# Nanobody designs against 4-carboxymuconolactone decarboxylase

Target, 4-carboxymuconolactone decarboxylase: MTESSTGWTGGQNAFGDFAPGMVHYTDRVLFDEVWEREGLSKRDRSLVTVAALTALGKTDQLAFHLGYARQNGVTDDELKEALLQLAFYAGWPNGMGAMNVLKSIVDREASDRSDQ

Starting nanobody (numbered sequentially, not by an antibody scheme): QVQLVESGGGLVQPGGSLRLSCAASGFISSILFMGWYRQAPGKQRELVARFIGGGSTRYADSVKGRFTISGDNAKNTVYLQMNSLKPEDTAVYYCNAEEYKPFGSGEPEEYWGQGTQVTVSS

Folding the sequences together gives this model.
Amino acid sequence: MTESSTGWTGGQNAFGDFAPGMVHYTDRVLFDEVWEREGLSKRDRSLVTVAALTALGKTDQLAFHLGYARQNGVTDDELKEALLQLAFYAGWPNGMGAMNVLKSIVDREASDRSDQ
Amino acid sequence: QVQLVESGGGLVQPGGSLRLSCAASGFISSILFMGWYRQAPGKQRELVARFIGGGSTRYADSVKGRFTISGDNAKNTVYLQMNSLKPEDTAVYYCNAEEYKPFGSGEPEEYWGQGTQVTVSS
């Protein structure tokens, strides 16, 4: 739903009516406003977000944000370099964890898997 | 909820062409996580074409040079242009989307359309 709707719906899709405050700030503020601010490009915002999630070991959220970074123009080679850098500054296990998530995404795209 | 709707199937003679469309609703990701699979009766579903790596494409060997995947992000729609069709291309063609949710478990979620029939015969 990037660029094609009246607004972001990721929070709504995740939580529905369970957490309306979280949904509102996620969809209307974080993604509809903060991500759309001019001061940094979406590419730069993606690199910052990937770096923060890598440093904090948040691999669940990192799977989405690595993909979103690719959407916003960060190449796979650039992501590998970024994650290599972060392994030295944010801890080797965190960098390796993030690299494994990226590898998993790339490997899944290369698969000729039959129907599940 | 994500819904994928295929269209454009039909009956065509060998050597002919068809263009399939898949429109997505409720999908929060880019069309770059979408692709096409097909299933002939009694066979496993197989990859036909999909986007990978931020816009690169992957094709099954059997369709390379004949089929082209493309898309329109503004319409949340992907297309499959099928040229030089052969009887072996007869199958139900399914649209697929995979998406890593921003607040999910880190596992991709997978969605399938209901399919559109393509029949290639004289």

All structures and binding outcomes here were computed predictions, and none was measured in an assay.

1. F27M replaced an aromatic residue in the binder's CDR1 that had no steady contact with the target. The mutation was predicted to impair binding relative to the starting design, the running best. No reliable pose emerged, and contacts did not explain the loss. The ring may have helped shape the loop.

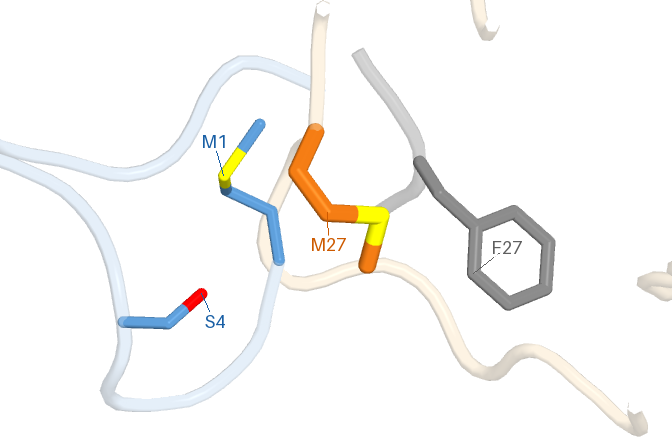
F27M laid onto the earlier pose near target M1 and S4, with the old side chain gray, the new one orange and target residues blue. Only one of the repeated predictions is pictured each time, with dashes for its possible hydrogen bonds; the text counts only contacts that most of the models share.

2. F27V put a small, branched side chain in place of the same phenylalanine. Against the target, this variant was predicted to perform worse than the running best. Its pose was also uncertain. Neither a flexible nor a compact aliphatic residue stood in for the ring, which again suggested a role within the binder.

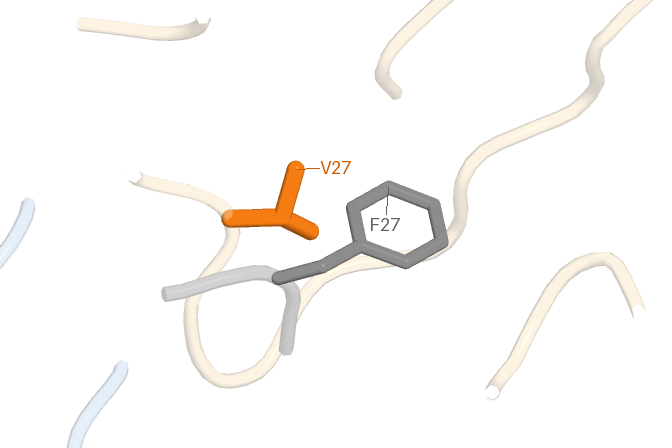
F27V, with no target residue close enough to be drawn.

3. I28V shortened the next CDR1 residue, which also lacked a steady target contact. In this binder, the mutation did not alter predicted binding, and it was not kept. V28 made no lasting contact either, so the missing methyl group probably mattered little to the interface.

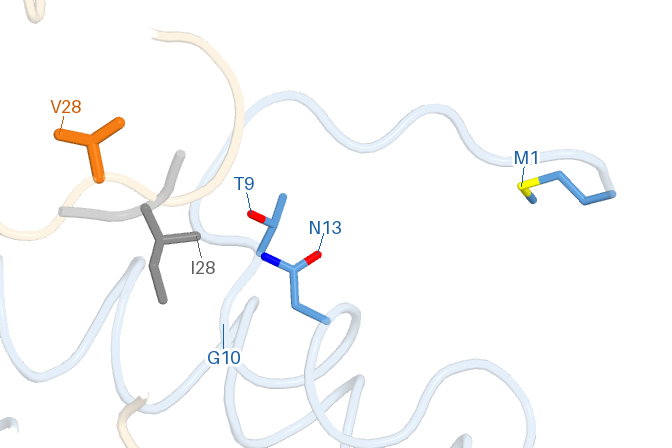
I28V with target M1, T9, G10 and N13.

4. S29I/E98H changed a CDR1 serine that grazed target Q71 and a CDR3 glutamate that packed on target R108 and formed salt bridges with R108 and R113. The variant was expected to show weaker binding than the running best. It had no dependable pose. Added bulk at 29 or a poor fit of histidine beside the arginines could have been responsible, but the two were not separated.

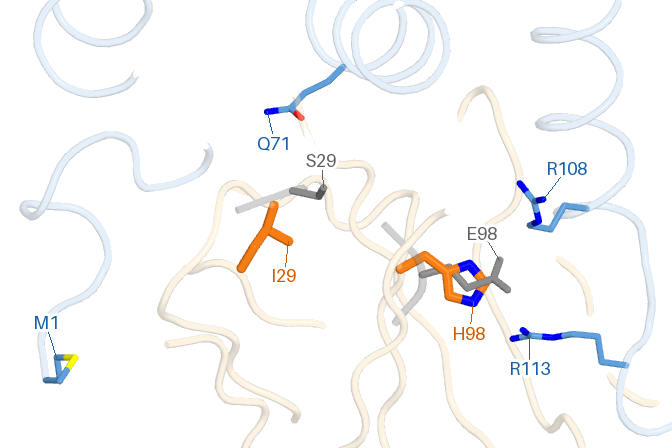
S29I/E98H with target M1, Q71, R108 and R113.

5. P102I replaced a CDR3 proline that packed on target F64. The prediction suggested unchanged binding, and proline stayed. I102 still lay against F64 and also reached target G10 and F31. This largely nonpolar site seemed to accept either side chain, with the added packing perhaps offset by the loss of proline's rigidity.

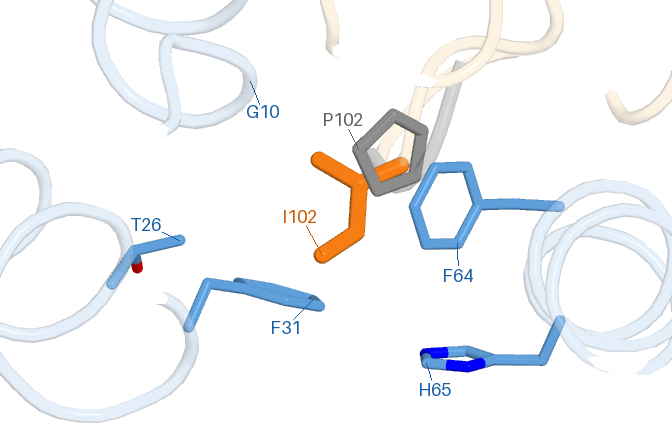
P102I with target G10, T26, F31, F64 and H65.

6. R50Y/G54V altered two CDR2 residues, an arginine in slight contact with target E109 and a glycine in slight contact with target R70. The pair was predicted to impair binding. The binder could not be placed with confidence. Valine may have crowded or strained a turn that suited glycine, although this design could not assign the loss to either mutation.

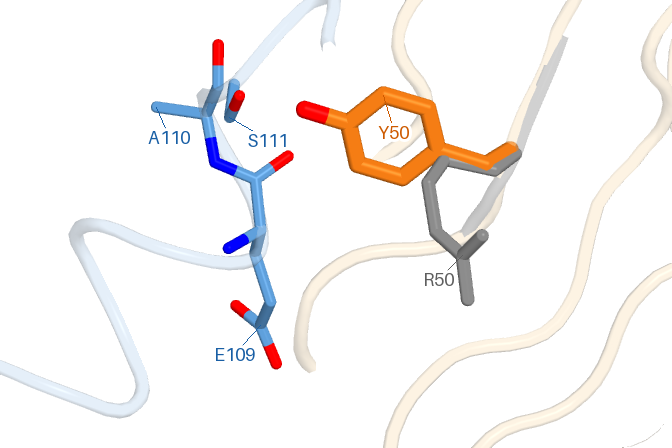
R50Y laid onto the earlier pose, with target E109, A110 and S111.

7. Y100L removed a CDR3 ring that packed on target A63, F64 and I105. Against the target, the variant performed worse than the running best in the prediction. No convincing pose remained. Leucine is hydrophobic too, so this patch probably needed the reach and flat face of the aromatic ring.

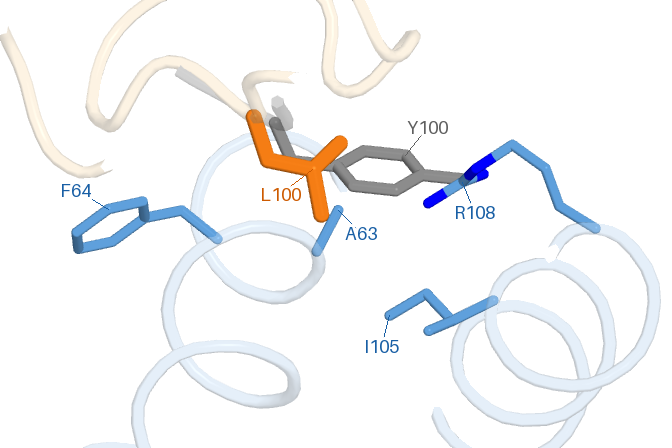
Y100L with target A63, F64, I105 and R108.

8. P108E put an acid in place of a CDR3 proline that packed on the target's R108. In this binder, the mutation reduced predicted binding. Although glutamate could in principle have paired with the arginine, the pose became uncertain. Proline's compact ring or its restraint on the loop may have been worth more than a complementary charge.

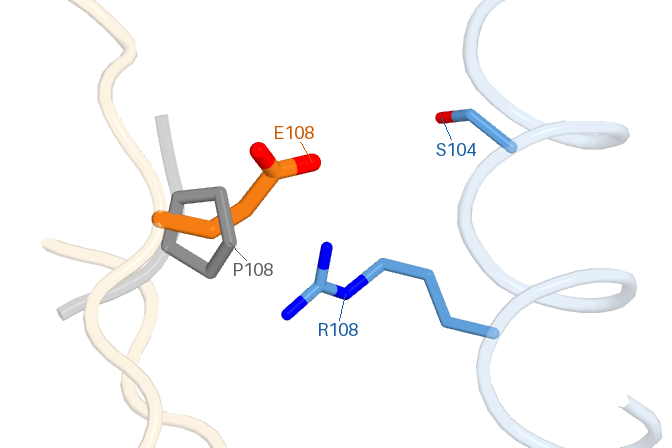
P108E with target S104 and R108.

9. R58M changed a CDR2 arginine that packed on target A110 and hydrogen-bonded to the backbone of A110 and S111. The variant was expected to bind more weakly than the running best. It gave no trustworthy pose. Methionine keeps much of arginine's length but lacks its charge and hydrogen-bond donors, which were likely the useful features.

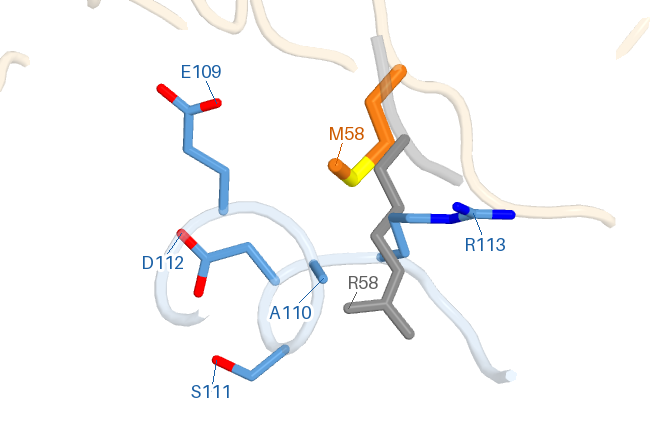
R58M with target E109, A110, S111, D112 and R113.

10. G54N/P108I replaced the CDR2 glycine that brushed target R70 and the CDR3 proline that rested on target R108. Modelling suggested poorer binding. The pose was again unresolved. Both positions had already been changed in unfavorable designs, consistent with a need for glycine's freedom or proline's stiffness, but neither mutation was isolated here.

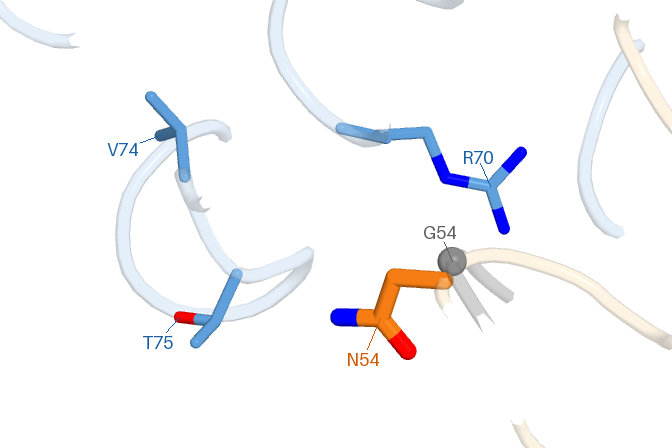
G54N with target R70, V74 and T75.

11. F27Y/G104F added a hydroxyl to the CDR1 ring that had no steady target contact, and put a ring on a CDR3 glycine that lightly touched target D60 and Q61. Together they were predicted to impair binding. No clear pose was found. Phenylalanine at 104 may have been too bulky, though the earlier losses at 27 left the tyrosine under suspicion too.

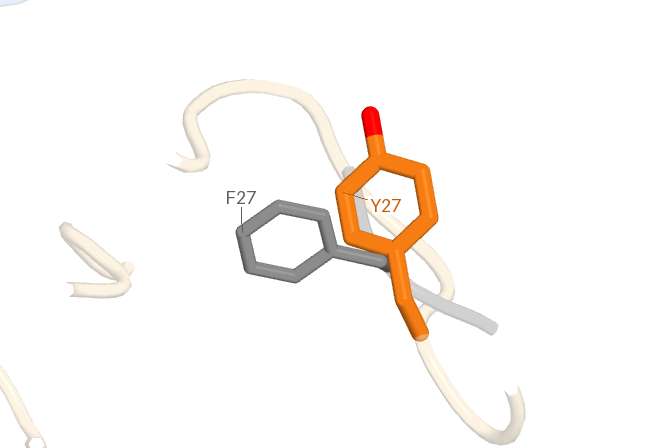
F27Y, with no target residue near enough to be shown.

12. S30H/R58M changed a CDR1 serine that packed on target Q71, along with the CDR2 arginine that bonded to the backbone of target A110 and S111. Against the target, the variant was predicted to perform worse than the running best. It lacked a reliable pose. R58M had been unfavorable alone, so the result showed only that histidine at 30 did not rescue it.

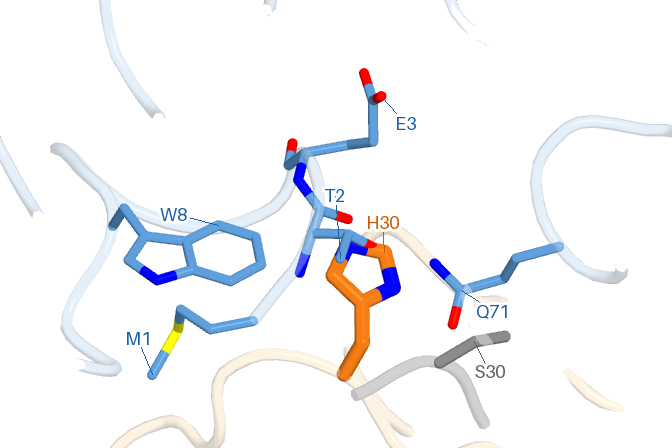
S30H laid onto the earlier pose, with target M1, T2, E3, W8 and Q71.

13. R50Y/E98M replaced the CDR2 arginine that grazed target E109 and the CDR3 glutamate that paired with target R108 and R113. In this binder, the pair boosted predicted binding and became the running best. The pose shifted, with Y50 packing on target E109 and M98 on target R108, now without the salt bridges. Binder R45 gained packing on target R113, binder I52 packed on target R70, and binder R58 formed a salt bridge with target E109. Packing along the stems of charged side chains, together with the new contacts, may have outweighed the lost charge pairs. Neither mutation could be credited alone, but the result made G54V the likelier problem in design 6.

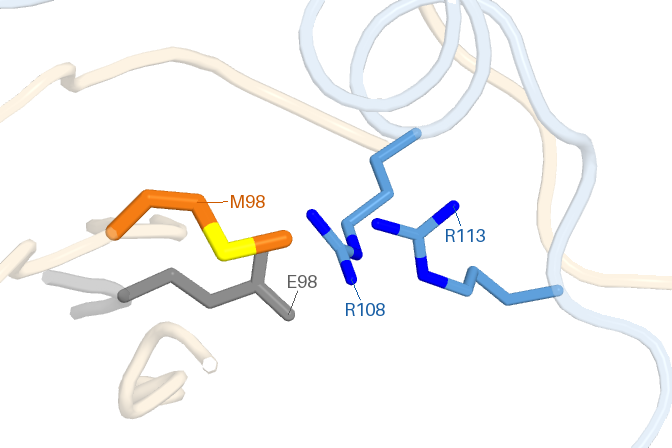
E98M with target R108 and R113.

14. I31Y/S105A, made on the R50Y/E98M background, changed a CDR1 isoleucine that packed on target F64, Y68 and Q71 and a CDR3 serine at the edge of target D60. The variant was expected to show weaker binding than the running best. Its placement was uncertain. Tyrosine may have been too large for a spot already packed against the target helix, although a cost from S105A could not be excluded.

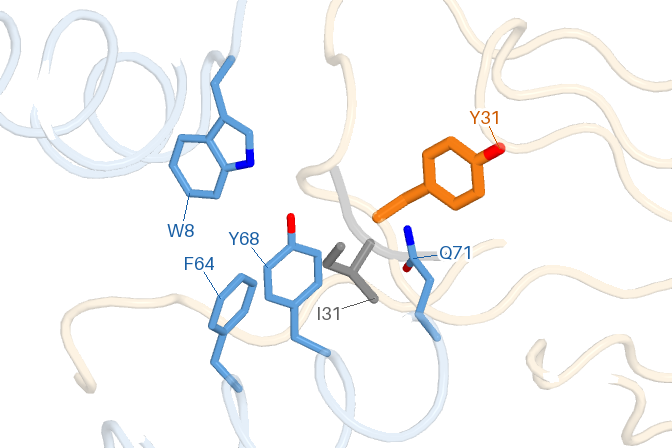
I31Y with target W8, F64, Y68 and Q71.

15. P102I/G104R changed the CDR3 proline on target F64 and the glycine that skimmed target D60 and Q61. The prediction suggested much poorer binding. No credible pose remained. P102I had been neutral in the starting design, which pointed toward G104R, though the background now differed. As with G104F, a large side chain may have disrupted the loop, even one with a charge suited to target D60.

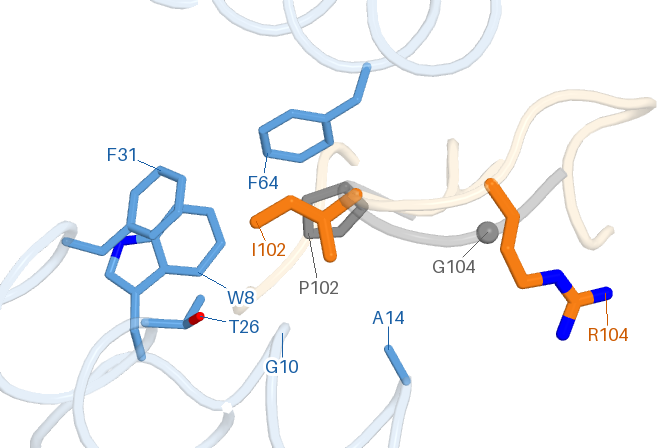
P102I/G104R with target W8, G10, A14, T26, F31 and F64.

16. R58Q/S105N replaced the CDR2 arginine, which now formed salt bridges with target D76 and E109 while lying near the like charge of target R70, and the CDR3 serine that grazed target D60. The pair was predicted to impair binding. Q58 packed on target A110 without the salt bridges, N105 still only grazed D60, and framework Q44 lost its packing on target S114. In line with R58M, losing the positive charge probably cost more than was gained by easing the repulsion.

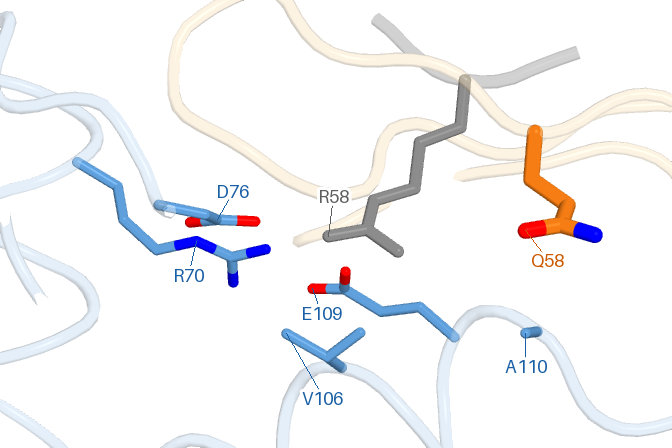
R58Q with target R70, D76, V106, E109 and A110.

17. I52T put a smaller, polar residue in place of a CDR2 isoleucine that packed on target R70. Against the target, the variant was predicted to perform far better than the running best, and it was carried forward. The pose shifted again, and T52 packed on target E109. Binder Q1 gained a backbone hydrogen bond to target N13, while binder F27 and S29 packed on target W8 and F64, respectively. Binder F33, Y37 and Q44 lost their respective packing on target G67, R113 and S114. Threonine may have suited the charged surroundings better and let CDR1 settle onto the target's aromatic residues, so much of the gain probably arose away from position 52.

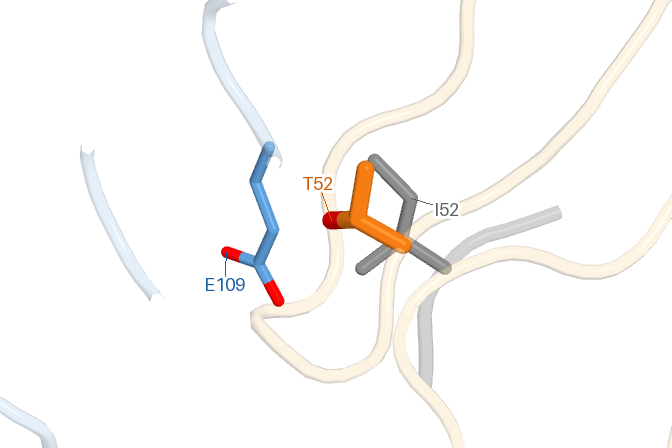
I52T with target E109, the old binder laid onto the new pose.

18. G26Y/L32Q changed two CDR1 residues, a glycine that just reached target T9 and a leucine that packed on target R108 and E109. In this binder, the pair boosted predicted binding and was kept. Y26 packed on T9. Q32 retained the packing on R108 and added hydrogen bonds to R108, E109 and the backbone of target I105. Binder I28 gained a backbone hydrogen bond to target Q71, while binder Y37 lost its bond to the backbone of target R113. An amide plausibly suited this polar site better than leucine, but the ring at 26 may also have contributed.

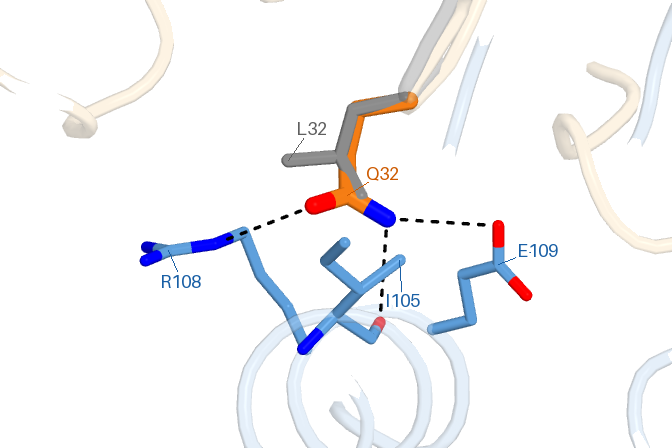
L32Q with target I105, R108 and E109.

The overall best design carried G26Y/L32Q/R50Y/I52T/E98M. It was predicted to bind far better than the starting nanobody, with a confidently modelled interface.

Final sequence: QVQLVESGGGLVQPGGSLRLSCAASYFISSIQFMGWYRQAPGKQRELVAYFTGGGSTRYADSVKGRFTISGDNAKNTVYLQMNSLKPEDTAVYYCNAMEYKPFGSGEPEEYWGQGTQVTVSS

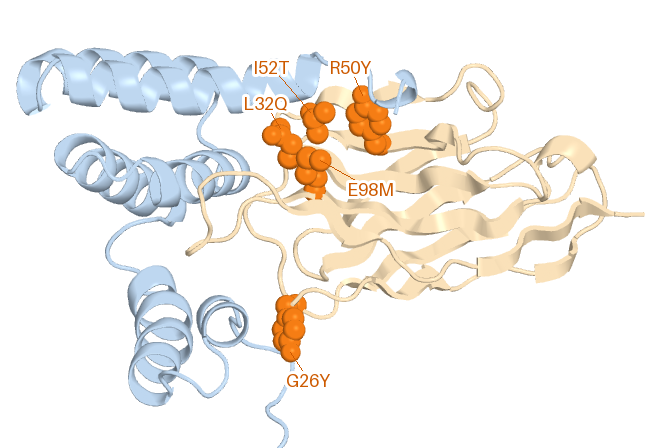
The final complex, with the target pale blue, the binder pale orange and the side chains that differ from the start as orange spheres.

The predictions favored nonpolar packing on one part of this target. Binder Y100 covered target A63, F64 and I105, P102 met target F64, and F103 lay on target G10, G11, A14 and T26. Position 100 appeared to need its ring, whereas 102 accepted isoleucine in the starting design. In CDR1, the rings of Y26 and F27 rested on target T9 and W8. The small S29 and S30 fitted against the helix bearing target F64, and the backbone of binder residues 28 to 31 hydrogen-bonded to target Q71.

On the charged stretch from target R108 to R113, the predictions favored a mix of packing and polar partners. These included an amide at binder 32, aromatics at 33 and 50, a small threonine at 52 and proline at 108. Binder G53 and G54 bonded through their backbone to target E109, and R58 paired with target D112. Binder E107 paired with target R108, while E110, Y37 and N96 engaged target R113. An acid at 98 was dispensable, at least alongside Y50.

The predictions argued against aliphatic replacements for binder F27 or Y100, removing the charge at 58, and glutamate at 108. Side chains at G54 and G104 and extra bulk at 29 and 31 also looked best avoided, though that evidence came only from paired mutations.